Client: An arginine juts from a helix of the target, the molybdenum-pterin-binding protein MopA from Burkholderiales genera incertae sedis. How does this 64-residue minibinder meet it?

Target sequence, possibly a single domain: MNVPGASTPQPKVRLEIKQGTAIGPGKAKLLEALARTGSISAAARDMDMSYRRAWLLASSLNRAFKGPLVEASKGGSGGGGALLTPLGYEVLRRYRRLEQKAMRAIEADMRAFNALLREAGETPDEPLGAAELAPDPERIG

Starting binder: GLTLKETVDILFNRLESIADIRSDLKEYLTGEEFRALAKEFNDIFDVFEVLAKELARREAAEAQ

Structure prediction before any mutation:
């Protein structure tokens, strides 16, 4: 039976820039939100995360690279104003380009893989081994 | 034992781990478990914030 075309799940490829987890999709999204909003508080709200978590992500980025990616903009440390440095923009630009190249490289393979996935709303077949899990009719458990 | 800097680094790494668990396992955690991790995160962050501010103060003084 042919299954009609279904929604294609997006691949979840995490590009890790090694020395631990220097930057990934969440940290890149934070940099973009900071570029748009100019504040950790506003970026956190845009990303539906706590201020403390957003602050932690920004701090992690500043610790992972040769210079800060995010700097306070209004004479204080943290909190209010926060802007990307030139290095922050460069890291974000390069990360998104690497991500794009990776996604394009696997695009055809991902389409083929997604064709194996069950379509939304279909009733799954009985799992393999379901009959093996059923009690033996000759043994009363 | 541990220097102030080492302690701050340990707490930072712990905060990162808790944040990753909450994010990566959100769909598998009960609401109670999720809230417990949030409480642990905030409790550790309270200590971290005090110590990190002190570390920054000492480093600024040393850079004079």

Consultant: That is target Arg52, which the binder's second helix surrounds with Phe41, Asn42, Phe45, Asp46 and Glu49. Nearby, binder phenylalanines cover target Trp55 and Leu56. All structures and outcomes here are computed predictions, not measurements.

Client: What does p.Asp9Glu do in the binder's first helix?

Consultant: It performs on a par with the starting design in silico. Either acid forms a salt bridge with target Arg63, so the extra length seems immaterial. The starting design remains the current lead.

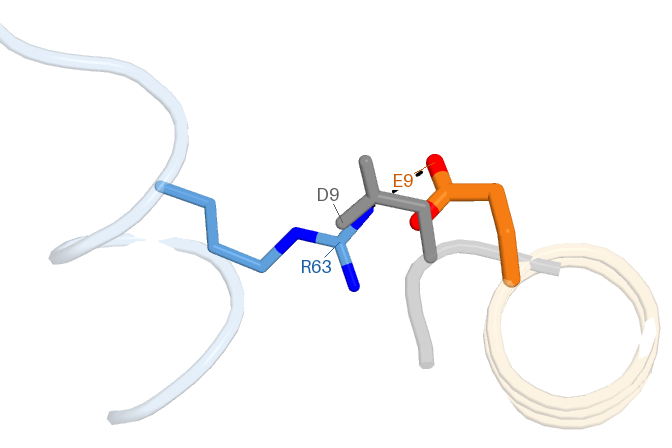
Binder p.Asp9Glu beside target Arg63, with the old side chain gray, the new one orange and the target blue. Here and below, any dashes link polar atoms that lie close in one sampled model; the text goes by what most predictions agree on, which may be fewer bonds.

Client: And p.Leu15Asn with p.Phe48Tyr, one in each helix?

Consultant: This variant badly underperforms the current lead in silico. Binder Leu15 rests against target Leu56, and binder Phe48 against target Trp55, but the variant cannot be placed reliably. Added polarity may disturb these greasy contacts, though neither mutation is isolated.

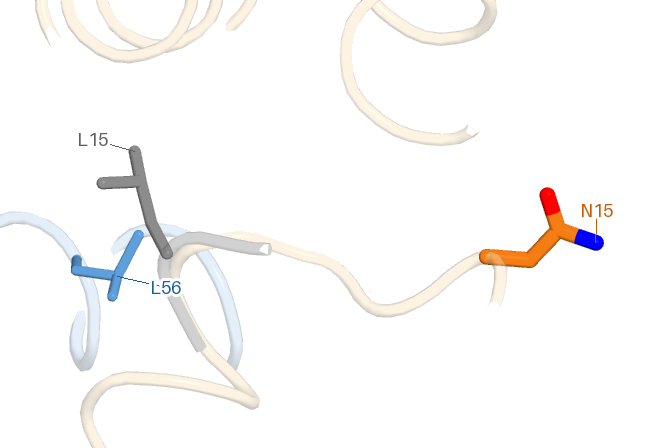
Binder p.Leu15Asn near target Leu56, with the variant laid onto the earlier pose.

Client: What about p.Phe12Asn with p.Phe41Leu?

Consultant: In silico, the pair underperforms by a wide margin. In the current lead, binder Phe12 spans target Leu56, Ser59, Ser60 and Arg63, while binder Phe41 meets target Arg52 and Leu56. The variant has no trustworthy pose, perhaps because smaller side chains cannot cover that surface.

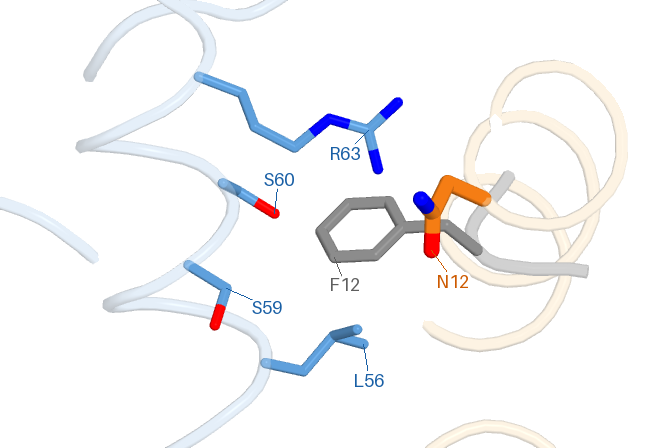
Binder p.Phe12Asn, overlaid on the earlier pose, with target Leu56, Ser59, Ser60 and Arg63.

Client: How do p.Asp9Asn, p.Glu16Arg and p.Phe41Met fare together?

Consultant: They underperform severely in silico, and the placement is uncertain. Binder Asp9 normally pairs with target Arg63, and binder Glu16 touches target Leu56 and hydrogen-bonds to target Ser60. A more positive binder plausibly suits this arginine-rich helix poorly, but the ring at binder position 41 disappears too.

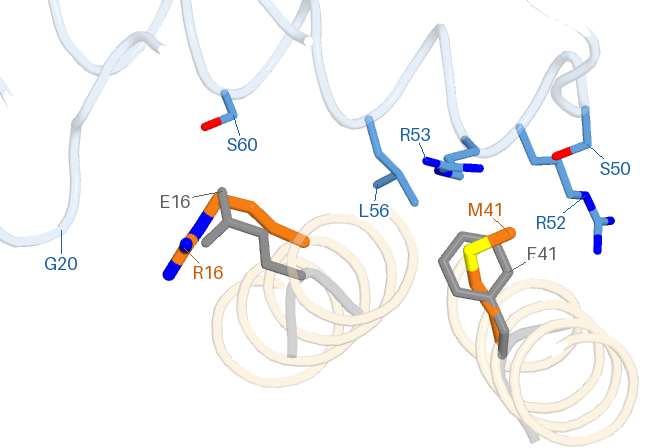
Binder p.Phe41Met and p.Glu16Arg among target residues including Arg52, Arg53, Leu56 and Ser60.

Client: Suppose p.Phe41Met comes with p.Phe48Trp instead?

Consultant: That also greatly underperforms in silico, with no dependable pose. Flexible methionine replaces a flat ring beside target Arg52 and Leu56, and a bulkier ring replaces the one beside target Trp55. Either could spoil the fit.

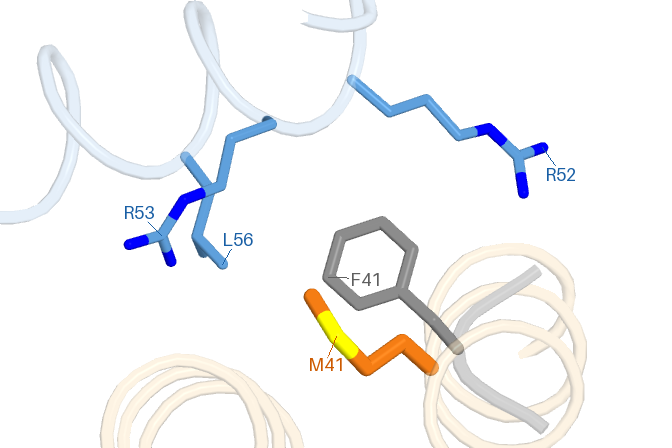
Binder p.Phe41Met with target Arg52, Arg53 and Leu56.

Client: What happens with p.Asn13Arg, p.Phe45Asn and p.Asp46Glu?

Consultant: The variant underperforms heavily in silico, and its contacts cannot be trusted. In the current lead, binder Asn13 only grazes target Arg63, binder Phe45 lies against target Arg52 and Trp55, and binder Asp46 pairs with that same Arg52. Lost aromatic packing, charge repulsion or altered reach might each contribute.

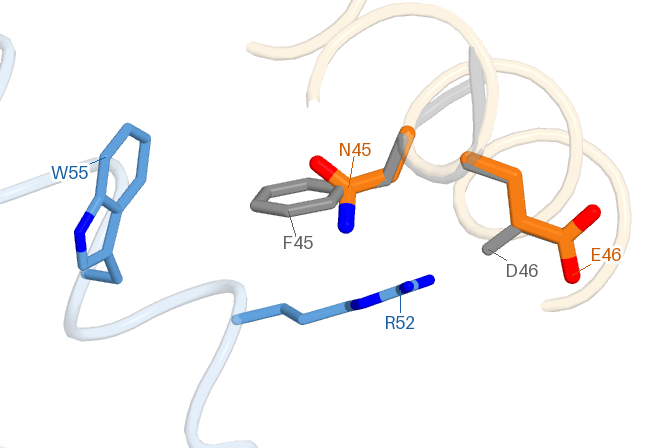
Binder p.Phe45Asn and p.Asp46Glu, overlaid on the earlier pose, with target Arg52 and Trp55.

Client: And p.Ser23Ile alone, late in the first helix?

Consultant: It outperforms the starting design in silico and becomes the current lead. The serine hardly reaches target Arg53, whereas isoleucine nestles against target Gly26, Met49 and Leu57, apparently filling a hydrophobic patch. The binder also shifts, bringing its Glu16 against target Ser60, its Ala19 against target Leu57, and its Asp20 into a salt bridge with target Lys27.

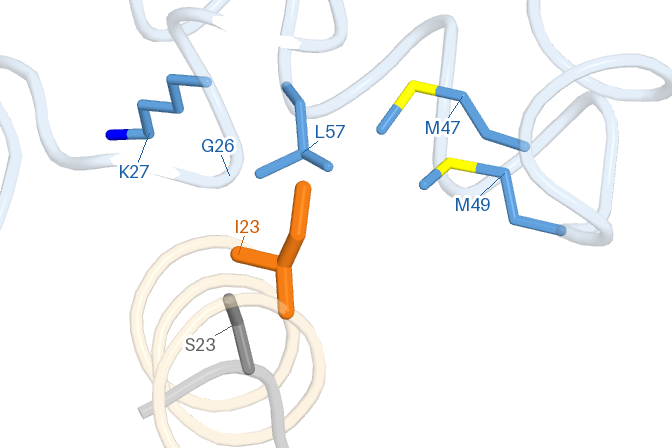
Binder p.Ser23Ile with target Gly26, Lys27, Met47, Met49 and Leu57, the old binder laid onto the new pose.

Client: From there, what do p.Glu27Tyr and p.Phe48Leu give?

Consultant: A variant that sharply underperforms the current lead in silico. Binder Glu27 brushes target Arg14, while tyrosine finds no stable partner. Binder Leu48 still meets target Trp55, but the pose moves and the new contacts of binder Glu16, Ala19 and Asp20 are lost, with Glu16 leaning on target Leu56 instead. Either mutation could drive that movement.

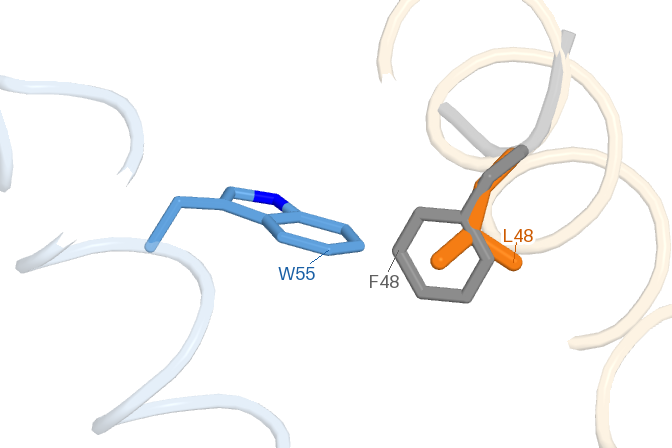
Binder p.Phe48Leu beside target Trp55, the old binder laid onto the new pose.

Client: How about p.Arg22Met in the first helix, with p.Phe34Trp and p.Asn42Asp in the second?

Consultant: Together they outperform the current lead in silico, and all are carried forward. Binder Met22 keeps the packing against target Arg53 without placing like charges side by side. Binder Asp42 turns a hydrogen bond with target Arg52 into a salt bridge and retains the backbone hydrogen bond. Either ring at binder position 34 only skims target Arg53.

Elsewhere, binder Asp24 and Lys26 gain salt bridges with target Lys12 and Asp48, respectively, while losses include binder Asp20's bridge and binder Ile23's contact with target Met49. Better charge matching is a reasonable explanation, though no single mutation can take the credit.

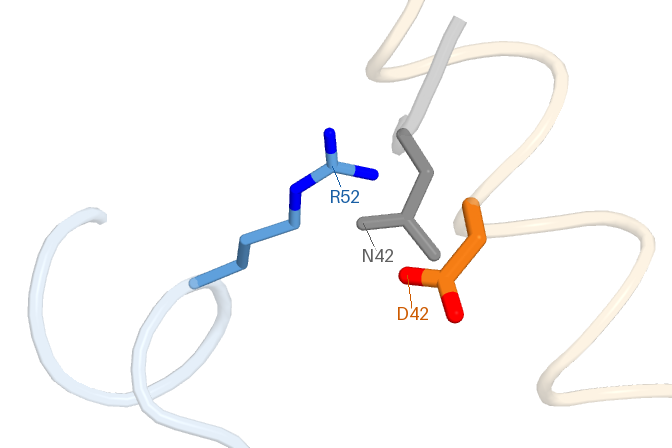
Binder p.Asn42Asp beside target Arg52.

Client: What follows from p.Asp24Glu, p.Asp42Ser and p.Phe48His?

Consultant: This combination underperforms drastically in silico and has no reliable placement. In the current lead, binder Asp24 pairs with target Lys12 and Lys29, and glutamate changes its reach. Serine removes a charge facing target Arg52, and histidine offers target Trp55 a more polar ring. Their effects cannot be separated.

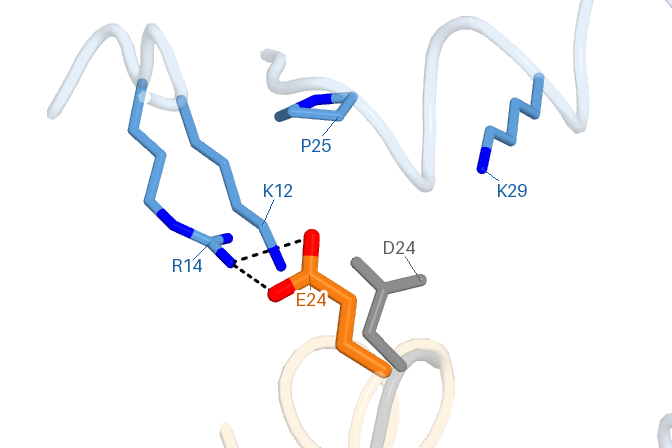
Binder p.Asp24Glu with target Lys12, Arg14, Pro25 and Lys29.

Client: And p.Phe45Met by itself?

Consultant: It underperforms by a long way in silico. Binder Phe45 contacts target Arg52, Trp55 and Leu56, and methionine misses the last. Binder Leu15 also leaves target Leu56, and binder Asp42 loses its backbone hydrogen bond, although binder Ile23 regains target Met49. The rigid ring seems to help seat its neighbors.

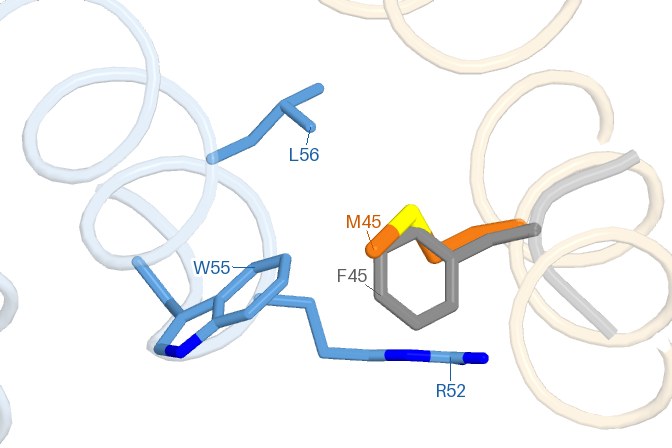
Binder p.Phe45Met with target Arg52, Trp55 and Leu56.

Client: What of p.Phe12Met, p.Leu15Ile and p.Glu49Pro?

Consultant: In silico they underperform severely, leaving the pose unresolved. The first two reshape side chains that cover target Leu56. Proline removes binder Glu49's salt bridge with target Arg52 and may distort the second helix, since it cannot donate a backbone hydrogen bond.

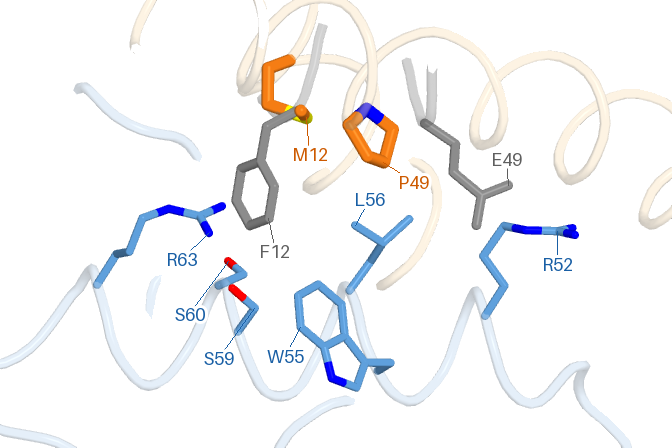
Binder p.Phe12Met and p.Glu49Pro with target Arg52, Trp55, Leu56, Ser59, Ser60 and Arg63.

Client: How does p.Phe45Tyr compare?

Consultant: It greatly underperforms the current lead in silico, with no credible pose. Tyrosine adds only a hydroxyl, which may crowd target Arg52, Trp55 and Leu56 or be buried without a partner. Taken with the methionine result, this suggests the position needs phenylalanine's particular shape as well as its nonpolar character.

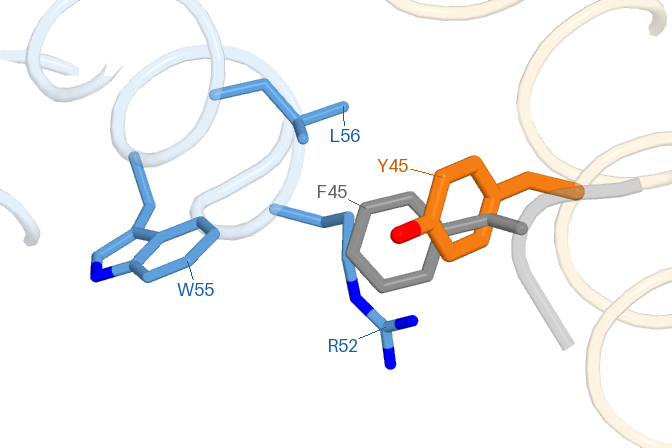
Binder p.Phe45Tyr with target Arg52, Trp55 and Leu56.

Client: Back in the first helix, what does p.Asp24Phe do?

Consultant: The mutation underperforms heavily in silico. The ring settles against target Arg14, Pro25 and Gly26, but gives up the salt bridges with target Lys12 and Lys29. Binder Glu16 also loses its hydrogen bond to target Ser60. New packing apparently cannot replace charge pairing here.

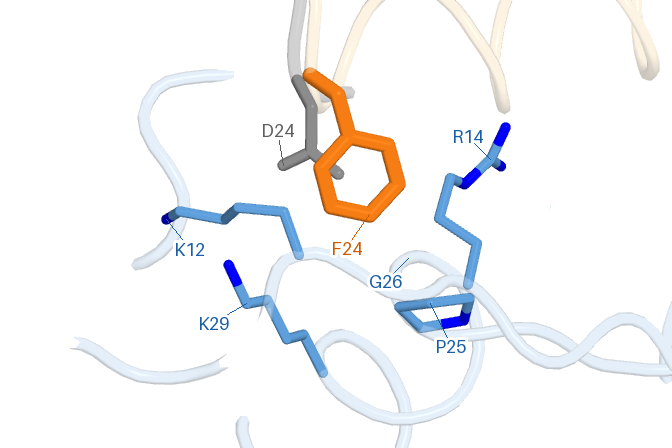
Binder p.Asp24Phe with target Lys12, Arg14, Pro25, Gly26 and Lys29.

Client: And p.Asp24Arg with p.Asp42Glu?

Consultant: By a large margin, that variant underperforms in silico. Binder Glu42 preserves the interactions with target Arg52 and adds a hydrogen bond to target Ser50. Binder Arg24, however, trades the lysine salt bridges for a like charge near target Arg14, which loses its bridge to binder Asp20. The charge reversal is the likelier cause, although it is not isolated.

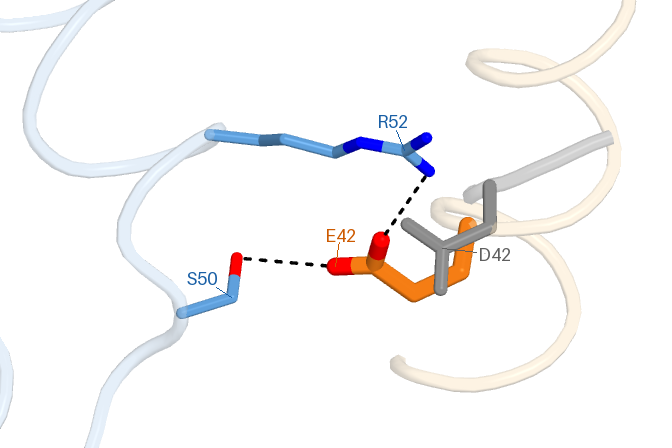
Binder p.Asp42Glu with target Ser50 and Arg52.

Client: What about p.Leu25Asp in the first helix and p.Thr30Ser in the loop?

Consultant: This variant outperforms the current lead in silico, so both mutations stay. Neither original residue holds a lasting target contact, nor does binder Ser30, but binder Asp25 forms a salt bridge with target Arg14. Binder Asp20 moves from that arginine to target Lys27 and the backbone of target Thr21, while binder Glu16 gives up target Lys27 and rests against target Leu56. The added acid may improve charge pairing, though the loop mutation could contribute.

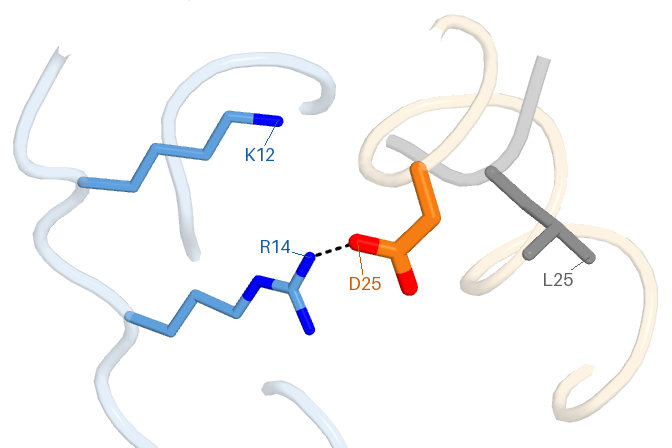
Binder p.Leu25Asp with target Lys12 and Arg14, the old binder laid onto the new pose.

Client: Which design is best overall?

Consultant: That last variant, which far outperforms the starting design in silico and has a confidently predicted interface. It carries p.Arg22Met, p.Ser23Ile, p.Leu25Asp, p.Thr30Ser, p.Phe34Trp and p.Asn42Asp.

Final binder: GLTLKETVDILFNRLESIADIMIDDKEYLSGEEWRALAKEFDDIFDVFEVLAKELARREAAEAQ

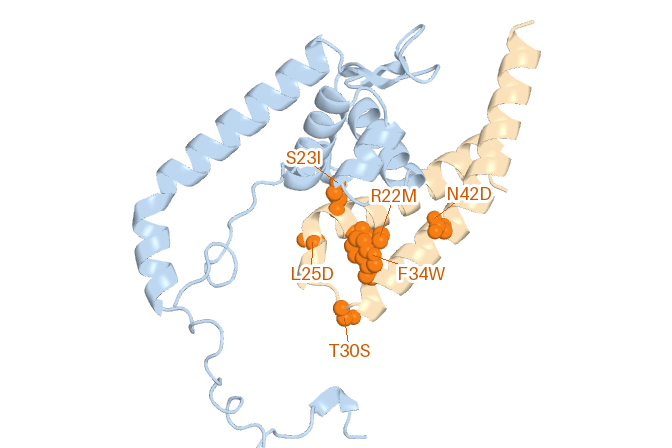
The final complex, with the target pale blue, the binder pale orange and side chains that differ from the start as orange spheres.

Client: So what does this target want from a binder?

Consultant: The predictions favor a nonpolar center bordered by acids. Binder Phe12, Leu15, Phe41, Phe45 and Phe48 cover the target helix around Trp55 and Leu56. Binder Ile23 extends that surface to target Met49 and Leu57, and uncharged binder Met22 and Trp34 lie against target Arg53. Binder Asp42, Asp46 and Glu49 surround target Arg52, while binder Asp20, Asp24, Asp25 and Glu27 face target Lys12, Arg14 and Lys27.

Single mutations give the clearest support for phenylalanine at binder position 45, isoleucine at 23 and aspartate at 24; the other preferences rest on combined mutations or modelled contacts. The predictions disfavor variants that reshape the central rings or make them polar, remove acids from the border, or bring positive charge toward this already basic site.